# Shaping a nanobody against a ferredoxin

The target is a ferredoxin from unclassified Candidatus Margulisiibacteriota: MNPLDKIKKIQEDAKKRVSEEKLTFPIRIFVGNATCENAAGAESVYNELVKIKDEQKLDQLYIGQTGCSGRCDKEPIVQVFVENRIPTKYCEMTPEKIQKVITDHILNKKIIKEWTL

The starting binder is a nanobody: QVQLVESGGGSVQAGGSLRLSCVASGDTDSIYSMGWFRQAPGKEREGVAALITSSGRTYYADSVKGRFTVSLDNAKNTVYLQMNSLKPEDTALYYCAADDWPFLLGMGPSAIDYWGQGTQVTVSA

Residues are numbered sequentially along each chain, not by an antibody scheme. Every structure and change in binding described here is a computational prediction, not an observation.

The site spans helix, strand and loop, with a hydrophobic patch (target P26, I27, L58, V82, I106 and L107) among charged residues. The binder's CDR3 lays W101, P102 and F103 on this patch, while its D99, D100 and D113 form salt bridges with target K109. CDR2 reaches target T24 to P26 and Q60, and framework residues pair with target K57 and D59. Each step is compared with the baseline, the best design so far.

## Step 1

Swapping P to E at position 102 and A to S at position 111 is disfavored by the calculation. In CDR3, P102 rests on target P26, V82 and E83, and A111 on target N108. The variant cannot be placed reliably, but a carboxylate seems a poor match for nonpolar neighbors and an acid. Neither swap is kept.

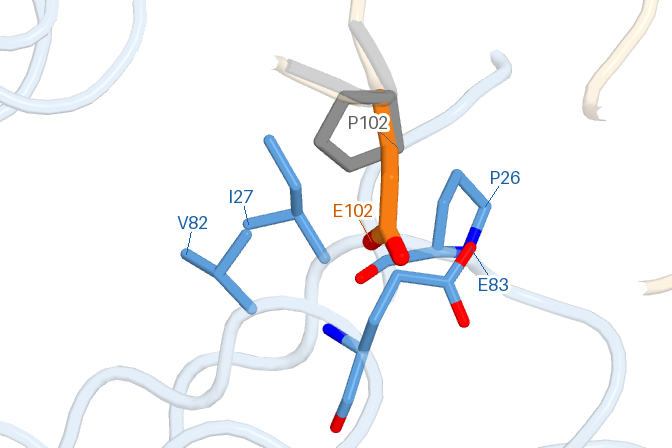
P to E at position 102, laid onto the earlier pose, with the old side chain gray, the new one orange and target P26, I27, V82 and E83 blue. Throughout, dashed lines are the polar contacts of just the one model drawn; the discussion ignores those that don't recur across predictions.

## Step 2

Y to W at position 32, with Y to A at position 59, is predicted to be damaging. Y32 in CDR1 only grazes target E83 and R85, while Y59 in CDR2 lies against target P26 and Q60. Without a trustworthy pose, either added bulk or lost packing could be responsible. The baseline stands.

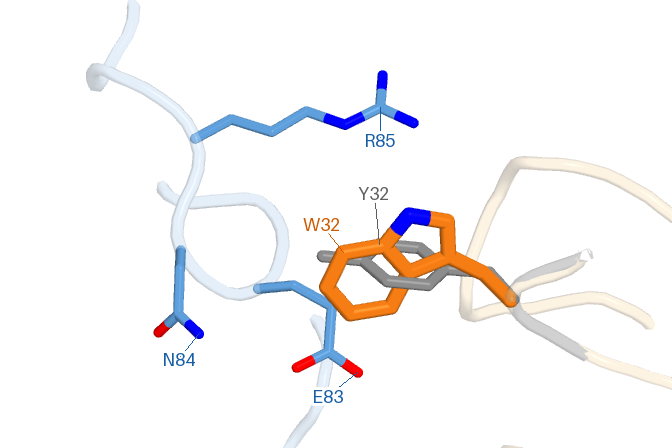
Y to W at position 32, laid onto the earlier pose, near target E83, N84 and R85.

## Step 3

P to E at position 102 returns alongside G to P at position 106, and the calculation disfavors the pair. Binder G106 only brushes target L107, and the new contacts are uncertain. A second setback casts suspicion on the glutamate, though moving a proline could also distort CDR3. Both swaps are dropped.

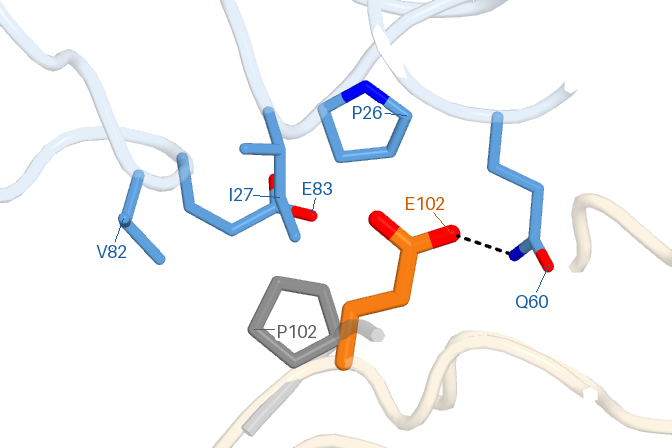
P to E at position 102 beside target P26, I27, Q60, V82 and E83.

## Step 4

F to Y at position 103 is predicted to be tolerated. Both rings contact target I27, L58, Q60 and L107, so the hydroxyl apparently fits without adding anything. Hydrogen bonds from binder R57 to target T24 and from the binder's A111 backbone to target K109 disappear. Phenylalanine stays.

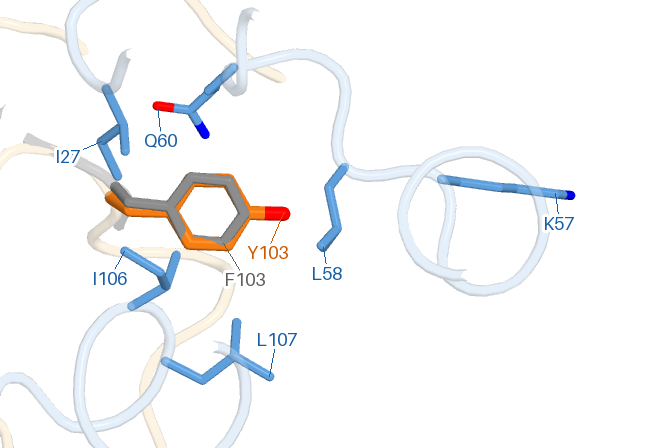
F to Y at position 103 among target I27, L58, Q60 and L107.

## Step 5

Combining F to H at position 103 with A to M at position 111 is predicted to be damaging. No dependable pose emerges. Histidine is probably too polar for the patch that binder F103 covers, but methionine might also crowd target N108. The baseline is unchanged.

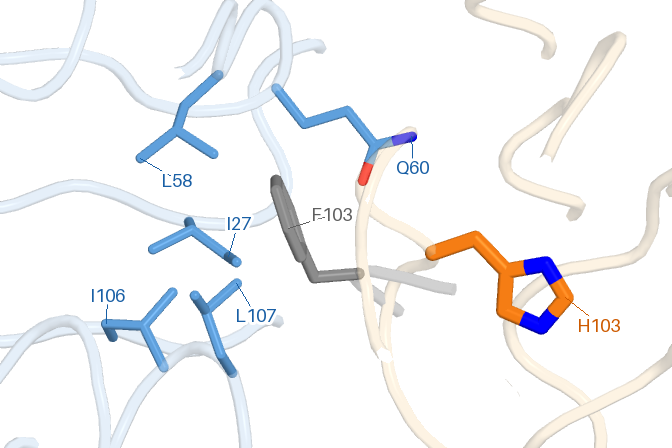
F to H at position 103 with target I27, L58, Q60, I106 and L107.

## Step 6

G to Q at position 106 is favored by the calculation. Where glycine hardly reached target L107, glutamine hydrogen-bonds to the backbone of target K57 and leans on target L58. Its length and amide tip plausibly give CDR3 an extra anchor.

Elsewhere, target D59 trades its salt bridge with binder K65 for one with binder R57, gains a hydrogen bond from binder Y59 and is no longer close to the like charge of binder D62. Binder Y32 settles on target P26, and binder R57 loses a hydrogen bond to target T24. This design becomes the baseline.

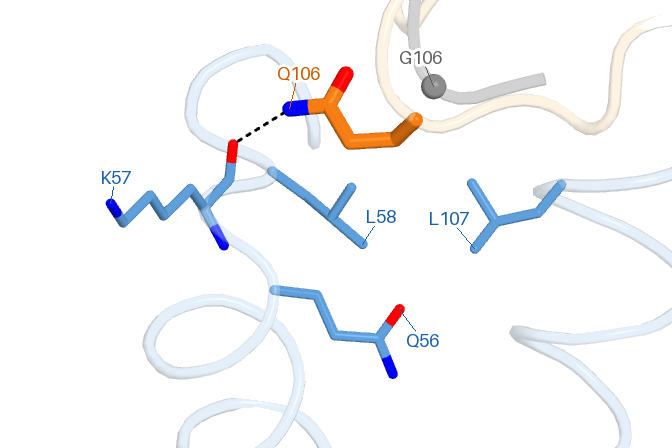
G to Q at position 106 next to target Q56, K57, L58 and L107.

## Step 7

M to V at position 107 and A to P at position 111 are together disfavored by the calculation. Binder M107 makes only glancing contact, whereas A111 touches target N108 and hydrogen-bonds through its backbone to target K109. Proline restricts the backbone and lacks an amide hydrogen, so it may upset this arrangement, though there is no reliable pose to check. Neither swap survives.

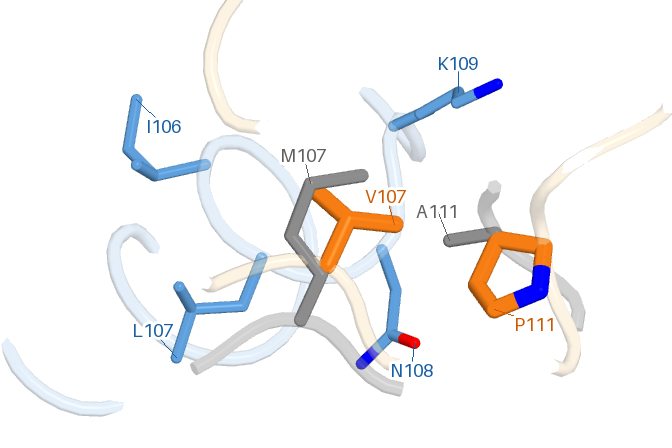
M to V at position 107 and A to P at position 111, with target I106 through K109.

## Step 8

F to W at position 103, with M to Y at position 107, is predicted to be severely damaging. In this baseline, binder F103 nestles among target I27, L58, Q60, L61, I106 and L107. An indole may be too large for that pocket, but the variant's placement is unresolved and the tyrosine could contribute. Both are discarded.

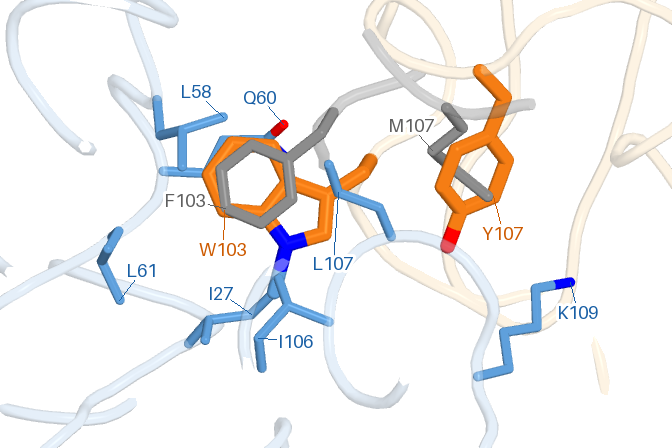
F to W at position 103 and M to Y at position 107, with target I27, L58, L61, I106, L107 and K109.

## Step 9

On its own, F to D at position 103 is strongly disfavored by the calculation. Although no convincing complex results, here the loss belongs to one swap. Aspartate presumably gives up the ring's packing and brings an unpaired charge among the target's leucines and isoleucines. The baseline holds.

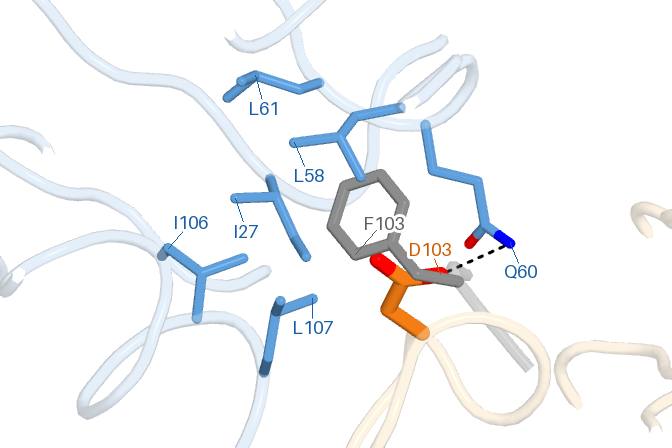
F to D at position 103 amid target I27, L58, Q60, L61, I106 and L107.

## Step 10

Y to Q at position 32 plus D to T at position 99 leaves predicted binding about the same. Binder residue 32 leaves target P26 and just skims target E83, while threonine forfeits the salt bridge to target K109. That bridge may be dispensable because other binder acids lie nearby, or new packing by binder W101 and M107 may compensate. The swaps are not retained.

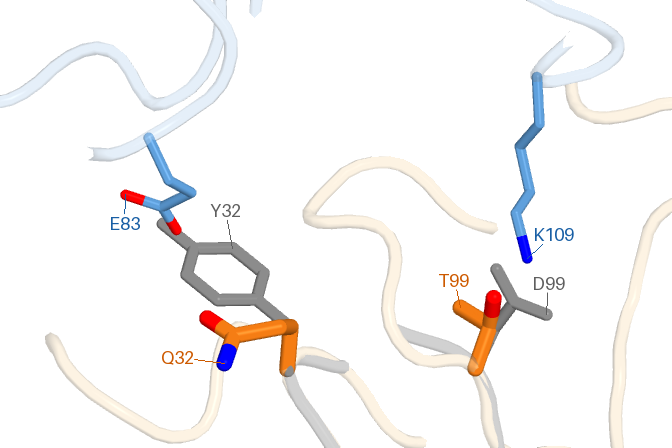
Y to Q at position 32 and D to T at position 99, with the old binder laid onto the new pose, near target E83 and K109.

## Step 11

R to N at position 57 and P to Y at position 102 are jointly predicted to be damaging. Binder R57 pairs with target D59, and P102 fits against target P26, I27 and Q60. The new geometry is uncertain, but asparagine removes a charge and tyrosine replaces a compact, rigid residue. Every variant lacking this proline has fared worse, always with a second swap present. The baseline remains.

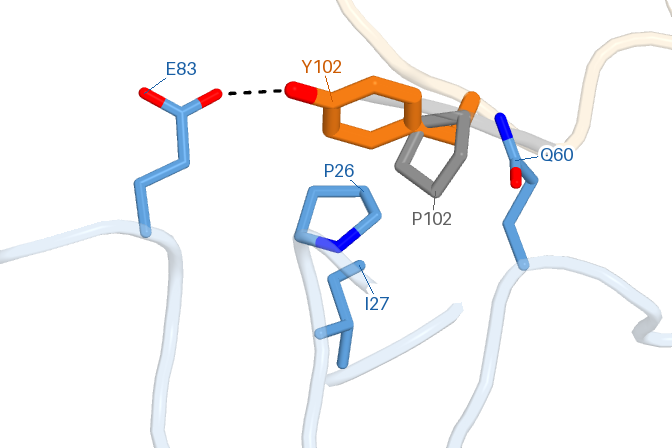
P to Y at position 102 beside target P26, I27, Q60 and E83.

## Step 12

Y to A at position 59, now alone, is predicted to be tolerated. The tyrosine's hydrogen bonds to target D59 and Q60 vanish, as does the salt bridge from binder R57, so this edge seems to contribute little. That points toward the tryptophan in step 2, although the baseline differed there. Alanine is not adopted.

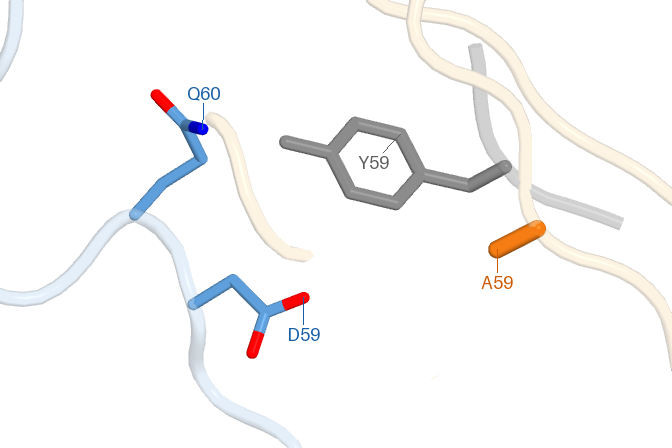
Y to A at position 59 opposite target D59 and Q60.

## Step 13

S to R at position 54, with F to I at position 103, is predicted to be advantageous. Neither residue at binder position 54 holds a steady contact. Isoleucine keeps target I27, Q60, I106 and L107 but gives up L58 and L61.

Binder W101 gains packing on target R85 and binder M107 on target K109, while the P102 backbone hydrogen-bonds to target Q60; CDR2 lets go of target D59. A smaller hydrophobe may let CDR3 seat better, though neither swap is isolated. Both enter the baseline.

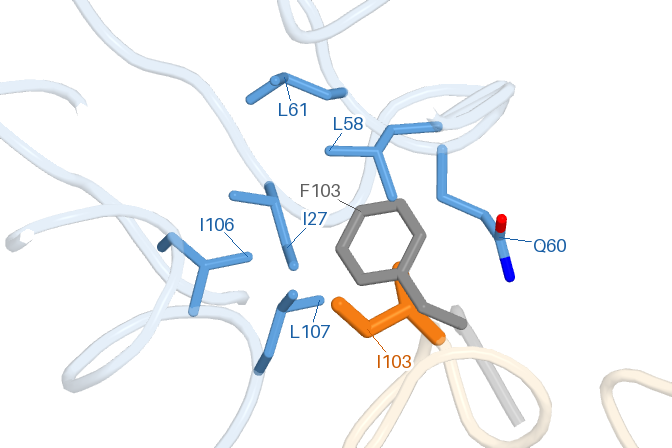
F to I at position 103 among target I27, L58, Q60, L61, I106 and L107.

## Step 14

Y to D at position 59 and G to A at position 108 are neutral in the calculation. The binder's new aspartate hydrogen-bonds to target Q60 where tyrosine packed. Alanine preserves glycine's backbone-to-backbone hydrogen bond with target L107, which needs no side chain. The baseline is kept.

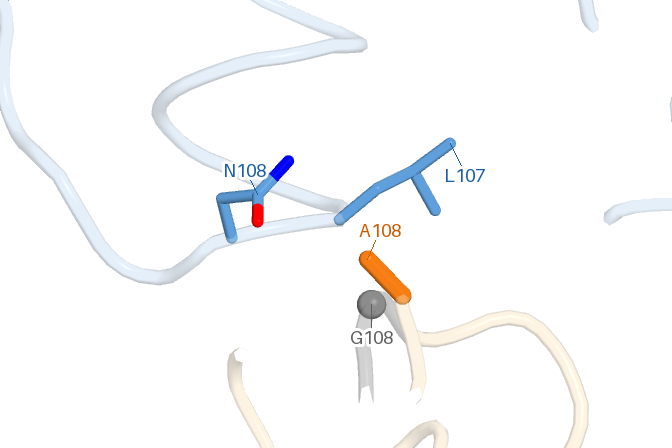
G to A at position 108 alongside target L107 and N108.

## Step 15

Y to W at position 59, with G to S at position 108, is predicted to be tolerated. Tryptophan covers target P26 as well as Q60, and serine adds a hydrogen bond to target N108. Lost salt bridges, from binder D62 to target K57 and binder D100 to target R85, may offset these gains. Neither swap goes forward.

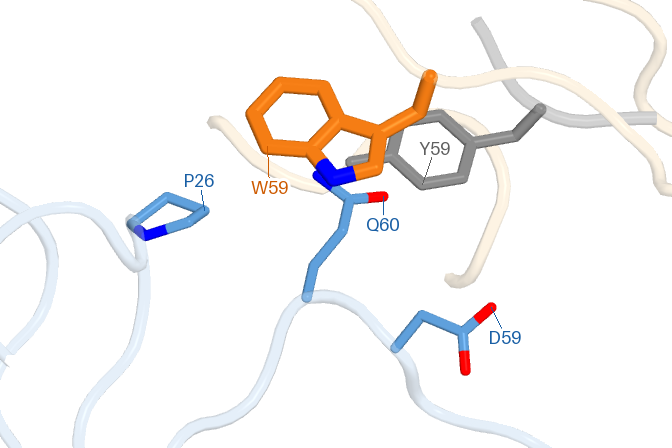
Y to W at position 59 near target P26, D59 and Q60.

## Step 16

With W to F at position 101 and G to S at position 108, predicted binding hardly changes. Phenylalanine loses the hydrogen bond to the backbone of target I106 but packs against that residue and still covers target V82, R85, H105 and K109. Aromatic packing may be what matters here, unless serine's bond to target N108 is compensating. The baseline stays.

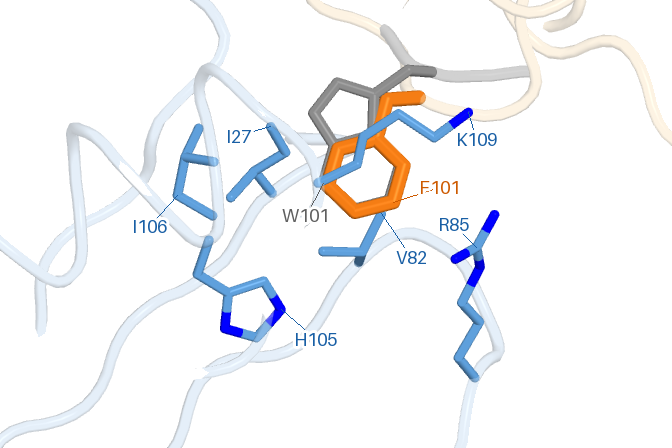
W to F at position 101 with target V82, R85, H105, I106 and K109.

## Step 17

Y to Q at position 59 and D to E at position 100 are predicted to be tolerated. Glutamine hydrogen-bonds to target Q60 and the backbone of target K57, while the longer acid loses the salt bridges to target R85 and K109. Binder G108 also loses its bond to target L107. Gains and losses may cancel, and the pair is set aside.

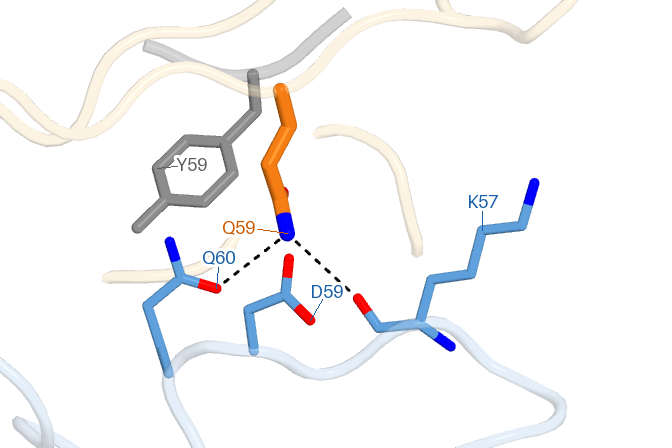
Y to Q at position 59 facing target K57, D59 and Q60.

## Step 18

S to T at position 33, together with P to R at position 109, is favored by the calculation. Neither position, in CDR1 and CDR3 respectively, steadily touches the target before or after. Binder Y59 gains packing on target D59, and binder P102 loses its backbone bond to target Q60. These contacts do not explain the gain. Both swaps are carried forward.

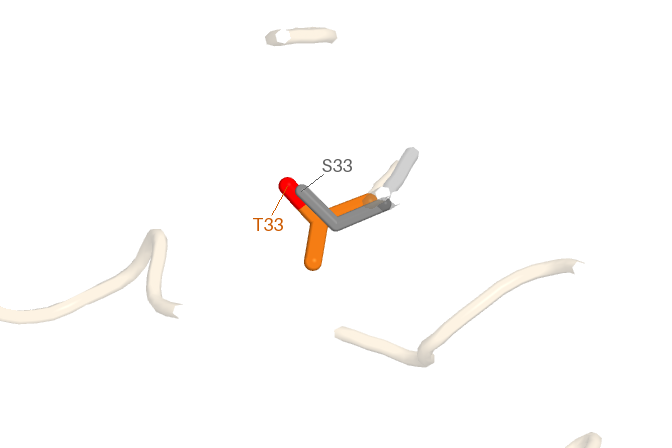
S to T at position 33, with no target residue close enough to draw.

## The resulting design

The best design overall is: QVQLVESGGGSVQAGGSLRLSCVASGDTDSIYTMGWFRQAPGKEREGVAALITRSGRTYYADSVKGRFTVSLDNAKNTVYLQMNSLKPEDTALYYCAADDWPILLQMGRSAIDYWGQGTQVTVSA

It carries T33, R54, I103, Q106 and R109. The calculation strongly favors it over the start, with moderate confidence in the predicted interface.

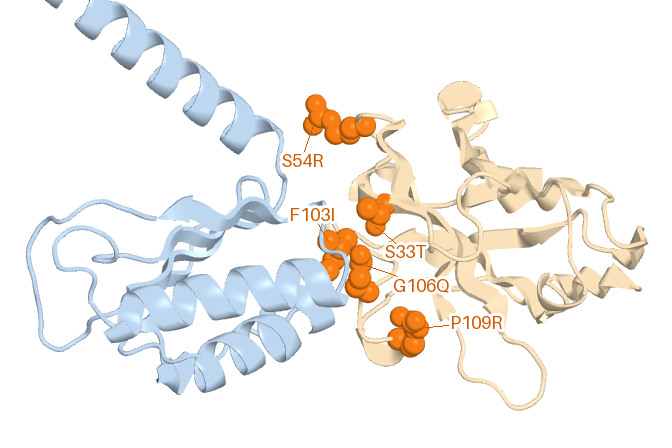
The whole final complex, with the target pale blue, the binder pale orange and side chains that differ from the start as orange spheres.

## What this target wants

The predictions favor a binder that covers the hydrophobic patch with CDR3. That means an aromatic residue at position 101, probably proline at 102, and a moderately sized hydrophobe at 103, where isoleucine appears in the best design and phenylalanine and tyrosine also fit. Glutamine at 106, reaching target K57 and L58, is the only predicted gain traced to a single swap.

Around this core, the favored designs keep acids at binder positions 99, 100 and 113 facing target K109 or R85, although individual bridges seem expendable. Small residues suit position 108, alanine is the safest choice at 111, and position 59 accepts widely different side chains.

The predictions argue most clearly against aspartate at 103. On the weaker evidence of paired swaps, they also discourage histidine or tryptophan there, glutamate or tyrosine at 102, and tryptophan at 32.